Client: What is the target?

Consultant: The DREV methyltransferase from Rhabditida, or possibly one domain of it. Its site is mostly helical, with exposed hydrophobic side chains and several arginines.

Client: The target sequence is: MGSKHPYYYVSSSTAISSQYTEHAFLRRLNAVNNGGVSGRLVWMQLYRGQRISSLILEREQSRKEFLTNDLSLWYEVKIHLLSPLLQSTFSKSSIDLETEQFLGNSFAISGSMCLQIYYAFMSTILSSFLSKTSINGLLNRGKMFLFSTSQLRSFLDIPADWTSADKQLLDLGAGDGGITTKLSPFYGTIYTTEMSQIMQWRLRQQNFQEEDVEKWSSTSRRYNLISALNLLDRHYNPRKLLSDLHDLALQSNCYVLMAVVLPVHQYVEFRPSNAESRNARLKVSGNSFEQHASSLVENEFIPAGFEVVKWTKLPYLCEGDLNKPYYLLDDALFLLRPVPTDAQRVTSQNDSAIVHNEL

My starting binder, four helices long, is: MDFDELYDLLPEGLDNDEADDRLAELVREFMGNEEKADQFMEYFRSFKRVMKENGDDFDAMEKYLKQKRRIFDKFMEELED

Consultant: The structures and binding outcomes here are computed estimates, not measurements. Each design is compared with the template, the best binder so far.

Client: Would F3Y, E12W and E62D together bind weaker than the template, or stronger?

Consultant: Weaker, the prediction says. In the template, binder Phe3 rests on target Ile117, while binder Glu12 and Glu62 form salt bridges with target Lys132 and Arg202. The variant has no reliable placement, and no single edit can be blamed.

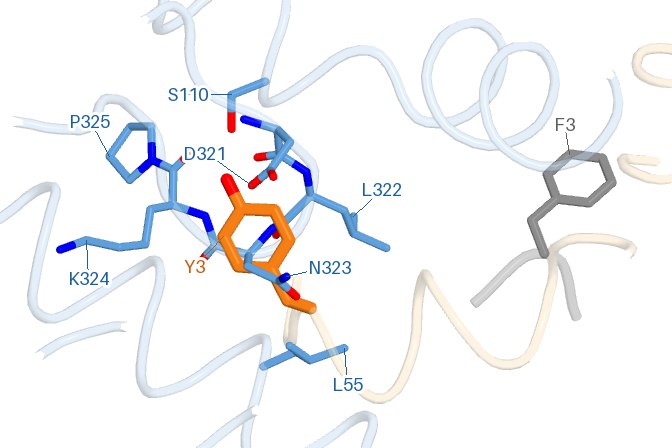
F3Y near target Leu55 and Leu322, with the old side chain gray, the new one orange and target residues blue. Each close-up shows one of several predicted models, with close polar atoms joined by dashes; a bond that most other predictions lack is treated as absent in the text.

Client: I'm thinking about L14F with R69F. Worth it?

Consultant: Probably not; predicted binding falls sharply. Binder Leu14 in helix 1 grazes target Thr124 and Ser127, and binder Arg69 in helix 4 lies against target Tyr118. Rigid rings may fit poorly, but the variant's position is uncertain.

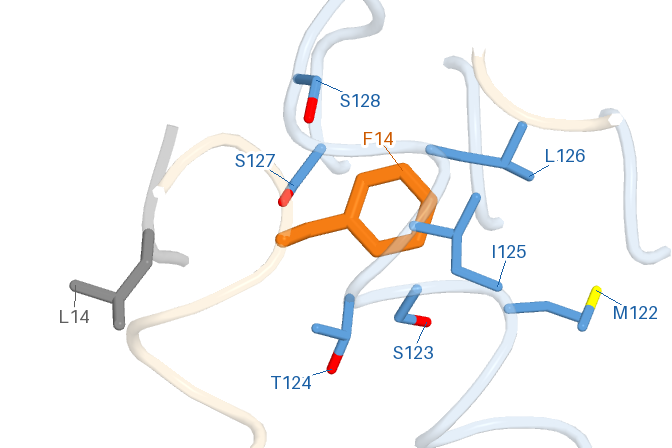
L14F near target Thr124 and Ser127.

Client: Would you keep V27L or drop it?

Consultant: Drop it; modelled binding suffers. Binder Val27 in helix 2 touches target Phe121. With leucine, no dependable arrangement emerges, perhaps because the longer side chain crowds that spot.

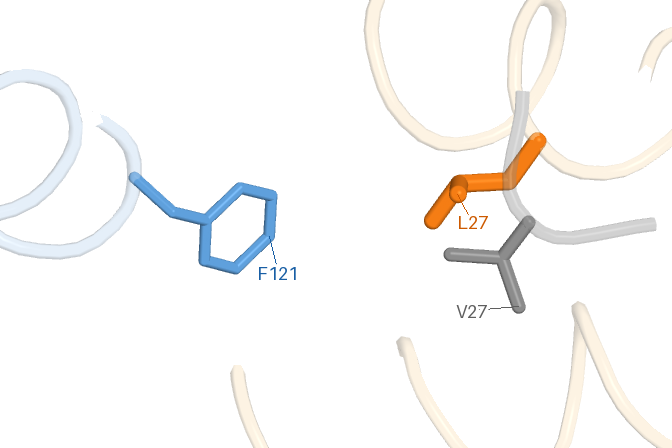
V27L beside target Phe121.

Client: Before I order E29S, does it hurt binding?

Consultant: No, it's predicted to be essentially neutral. Binder Glu29 in helix 2 has no lasting target contact. The binder shifts and Ser29 gains a backbone hydrogen bond to target Arg48, without evident benefit. The template stays.

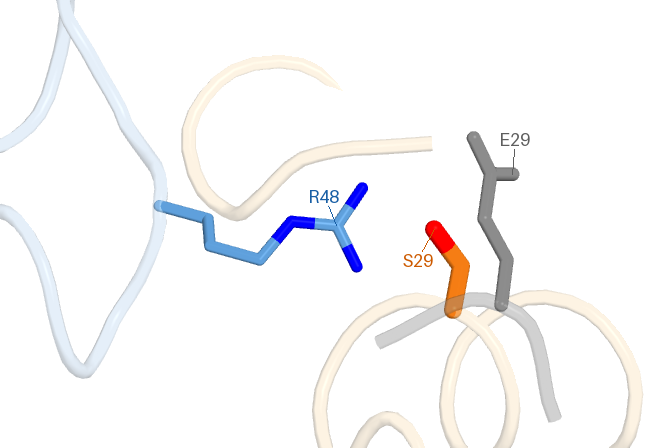
E29S beside target Arg48.

Client: Is F58K likely to strengthen binding?

Consultant: No, it's expected to weaken it greatly. Binder Phe58 in helix 4 nestles against target Gln197, Ile198 and Trp201. Lysine leaves no convincing fit, plausibly because it puts a charge on a largely greasy patch.

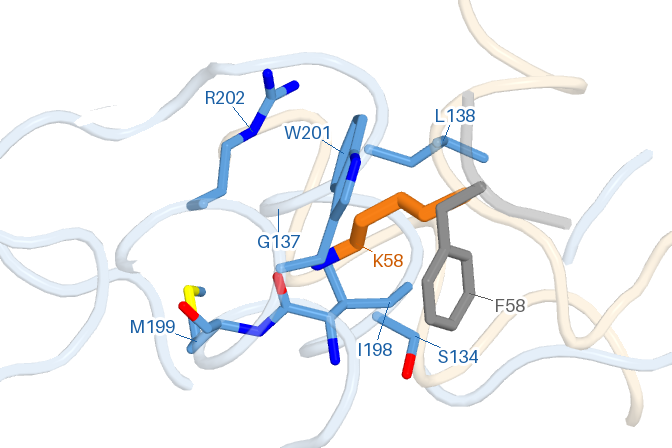
F58K near target Ile198 and Trp201.

Client: Would E12W, F30L and Q67K together bind weaker or stronger?

Consultant: Stronger, by prediction, so this becomes the template. Binder residue 12 trades its salt bridge with target Lys132 for tryptophan packing on Ala120. Binder positions 30 and 67 have no consistent contact before or after. As the binder shifts, its Leu23 reaches target Ile125 and its Leu10 leaves Phe121. The credit belongs to the set, since E12W also appears in the first design.

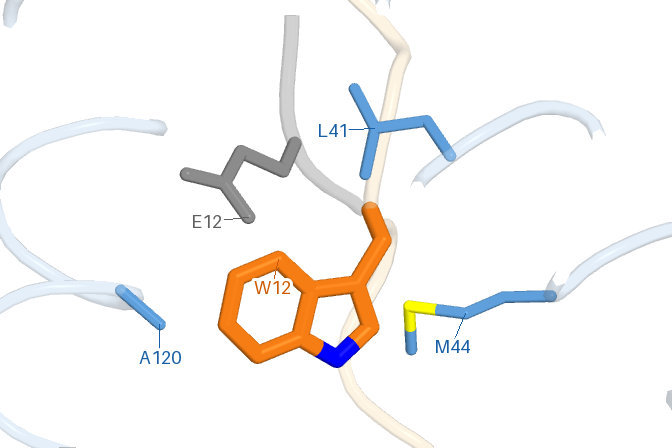
E12W with target Leu41, Met44 and Ala120.

Client: Is F40N with R69I worth trying?

Consultant: Probably not; a large loss is predicted, with no trustworthy placement. Binder Phe40 in helix 3 has no stable target contact in this template, but may support the fold. Replacing binder Arg69 may disturb its packing on target Tyr118.

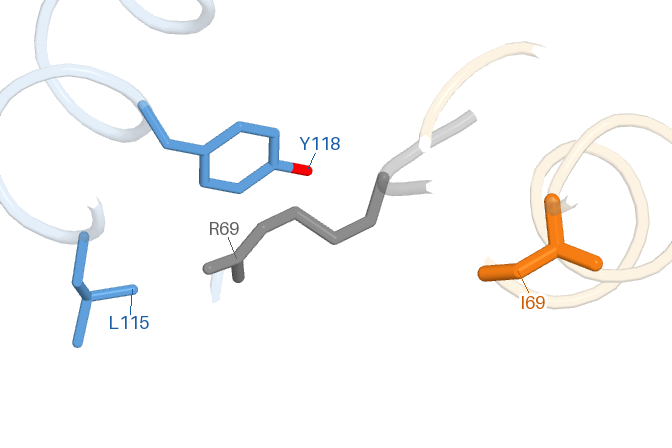
R69I near target Leu115 and Tyr118.

Client: F3Y alone: keep or drop?

Consultant: Drop it; computed binding declines. Either ring at binder position 3 in helix 1 contacts target Met113, but the binder moves and its Glu62 loses a hydrogen bond to target Gln205. The added hydroxyl may suit this nonpolar spot poorly.

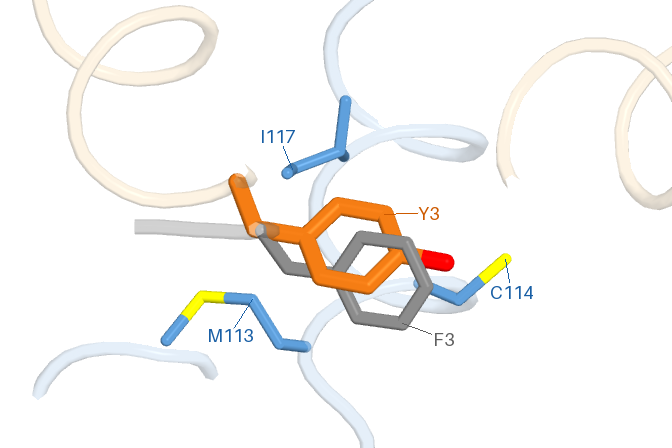
F3Y with target Met113, Cys114 and Ile117.

Client: Before P11A goes on the order sheet, does it hurt binding?

Consultant: Yes, badly in the prediction, and the binder's position becomes uncertain. Binder Pro11 in helix 1 only brushes target Thr124, so the contacts don't explain this.

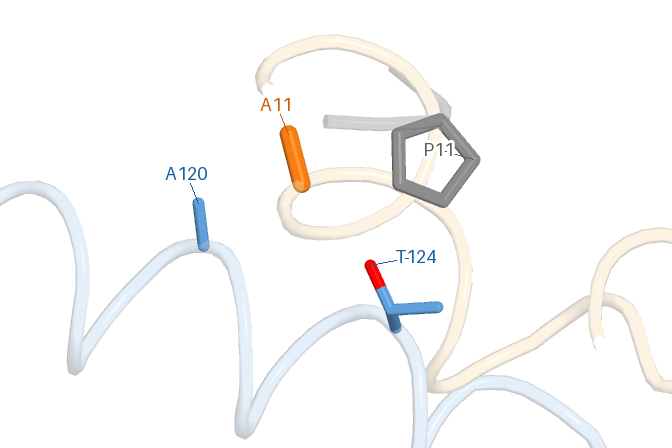
P11A near target Ala120 and Thr124.

Client: Are P11Q and K68S together likely to strengthen binding?

Consultant: Yes, a gain is predicted, making this the template. Binder Gln11 skims target Ala120 instead of Thr124. In helix 4, binder Ser68 hydrogen-bonds to target Tyr118, where lysine had no regular partner. The binder shifts: its Glu5 gains a salt bridge with target Arg48 and contact with Ile52, and its Leu10 replaces its Trp12 on target Ala120. Binder Asp59 stops packing against target Trp201. Neither edit is tested alone.

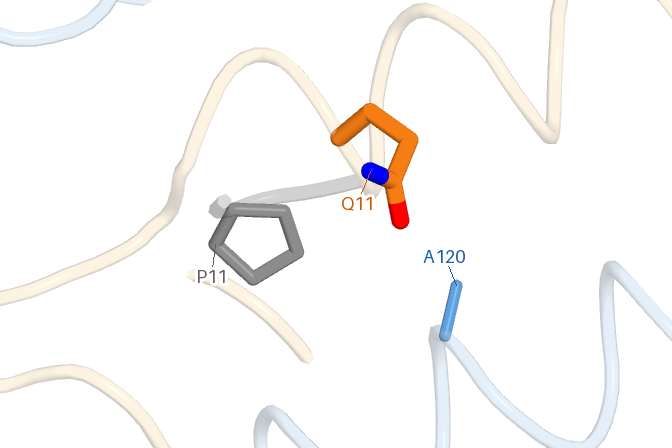
P11Q beside target Ala120.

Client: Would D59F with S68W bind weaker or stronger?

Consultant: Much weaker, the model suggests, with no settled arrangement. In helix 4, binder Asp59 hydrogen-bonds to target Trp201, as binder Ser68 does to target Tyr118. Bulky rings probably sacrifice those bonds and may crowd the interface.

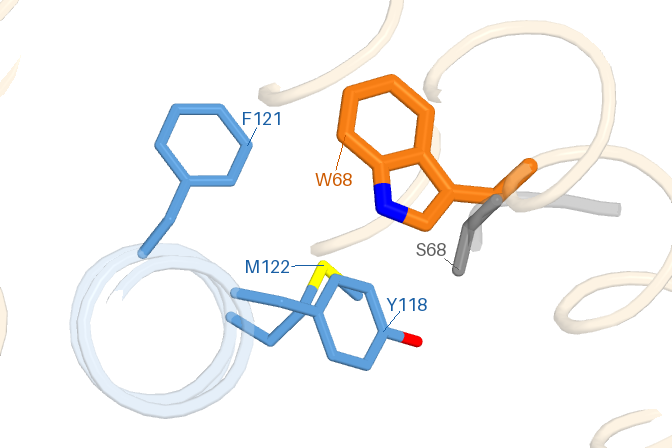
S68W near target Tyr118, Phe121 and Met122.

Client: How about L14Y with F44Y? Worth it?

Consultant: Probably not; binding is predicted to fall. Binder residue 14 extends its contact from target Thr124 to Ser123 and Ser127. In helix 3, binder residue 44 keeps target Phe121 and Ile125 but loses Met122. A hydroxyl may be unwelcome on that hydrophobic surface, though either edit could be responsible.

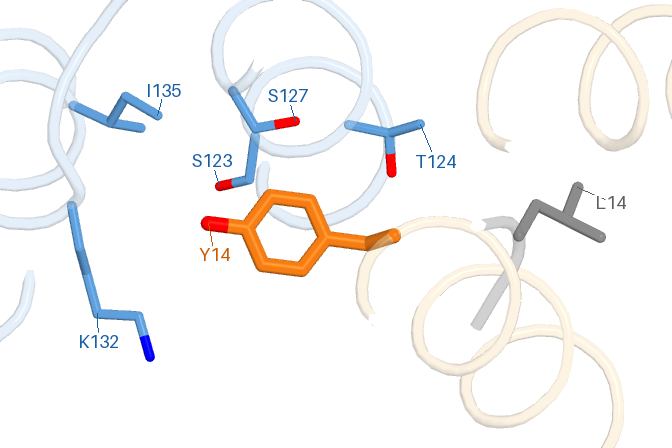
L14Y with target Ser123, Thr124 and Ser127.

Client: Would you keep Q39K or drop it?

Consultant: Either way; predicted binding hardly moves, so the template stands. Neither side chain at this helix 3 position engages the target consistently. A shift costs binder Glu5 its contacts with target Arg48 and Ile52, and binder Leu23 its contact with target Ile125, suggesting these are dispensable.

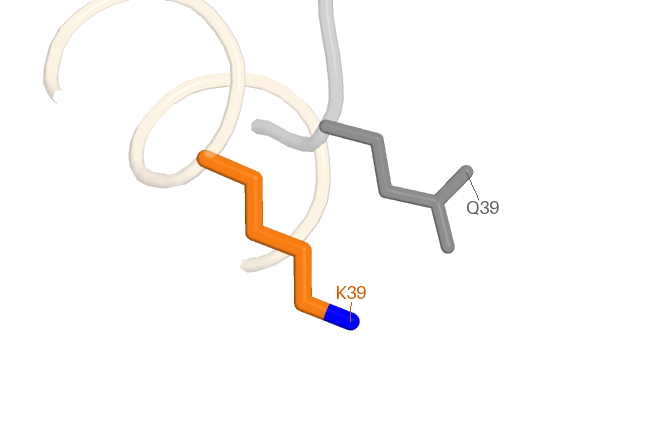
Q39K, with no target residue close enough to draw.

Client: Before I order G13A with R69G, do they hurt binding?

Consultant: Yes, modelled binding suffers. The binder sits differently, with its Ala13 in helix 1 just grazing target Ile117, where glycine had no persistent contact. Binder Gly69 retains little of arginine's packing on target Tyr118 and may loosen helix 4.

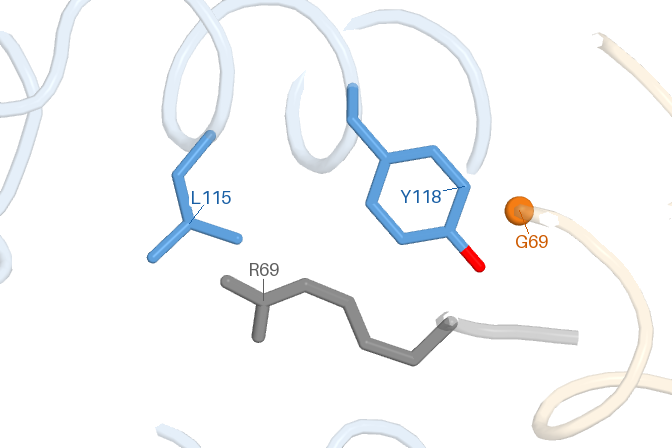
R69G near target Leu115 and Tyr118.

Client: Is Y43M likely to strengthen binding?

Consultant: Yes, a large gain is predicted, and it becomes the template. Binder Tyr43 in helix 3 has no firm target contact, whereas Met43 lies against target Phe121. Flexible, nonpolar methionine probably molds to that ring better. The binder resettles, bringing its Phe47 onto target Phe121, its Phe44 onto Thr124 and its Gln11 onto Ala120. Binder Leu23 leaves target Phe121 and Ile125, and binder Lys48 loses its hydrogen bond to target Ser128.

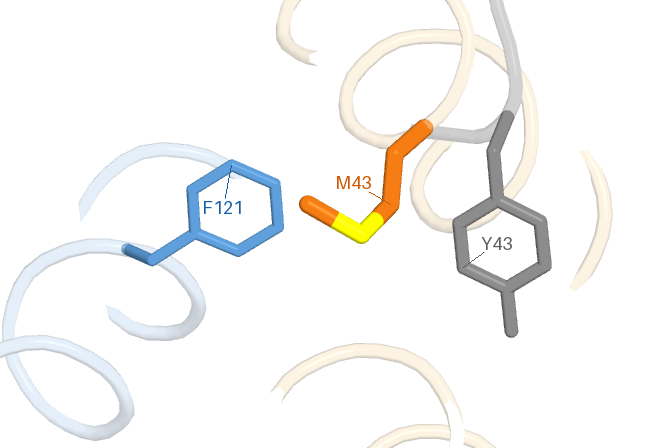
Y43M beside target Phe121.

Client: Would E29D with E62H bind weaker or stronger?

Consultant: Probably neither; the predictions are roughly equal, and the template stays. Binder residue 29, already against target Arg40, adds a salt bridge to it. Binder residue 62 keeps target Trp201 but loses its bridge to Arg202, while binder Met51 gains target Met122. These changes may cancel.

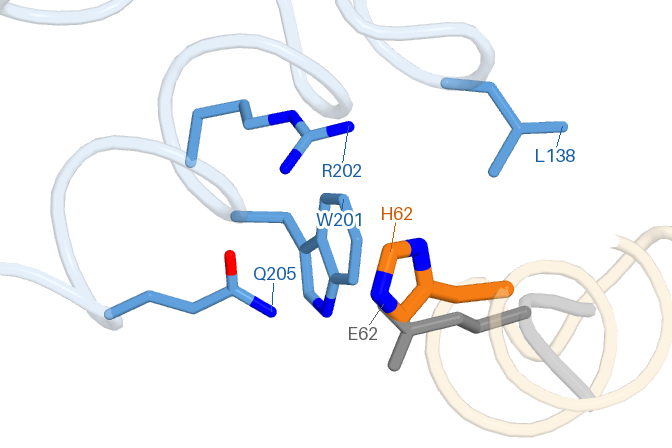
E62H near target Trp201 and Arg202.

Client: Which design is best overall?

Consultant: The one carrying P11Q, E12W, F30L, Y43M, Q67K and K68S. It is predicted to bind far better than the start, with a confidently modelled interface. Its Trp12 now lies against target Phe25, Leu26 and Leu29, and its Leu30 against target Met44.

Its sequence is: MDFDELYDLLQWGLDNDEADDRLAELVRELMGNEEKADQFMEMFRSFKRVMKENGDDFDAMEKYLKKSRRIFDKFMEELED

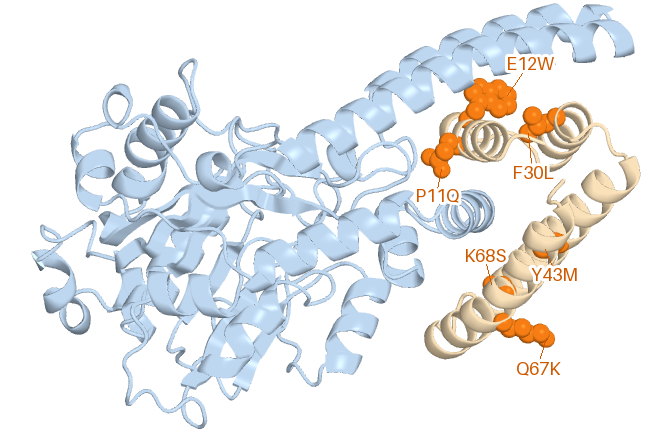
The final complex, target pale blue and binder pale orange, with side chains that differ from the start as orange spheres.

Client: So what does this target want?

Consultant: The predictions favor nonpolar coverage of target Ile117, Phe121 and Ile125, supplied by binder Phe3, Phe40, Met43, Phe44, Phe47 and Phe72, with binder Phe58 on target Ile198 and Trp201. Methionine at 43 is the clearest single gain. The best design also keeps polar partners: binder Ser68 for target Tyr118, Asp59 for Trp201, and acidic residues 4, 5, 8 and 62 for target arginines.

In the binder, the predictions argue against lysine at 58, alanine at 11, leucine at 27 and tyrosine at 3. Replacing Arg69, or putting aromatic rings at 14, 59 or 68, also looks risky, though that evidence comes only from combined edits.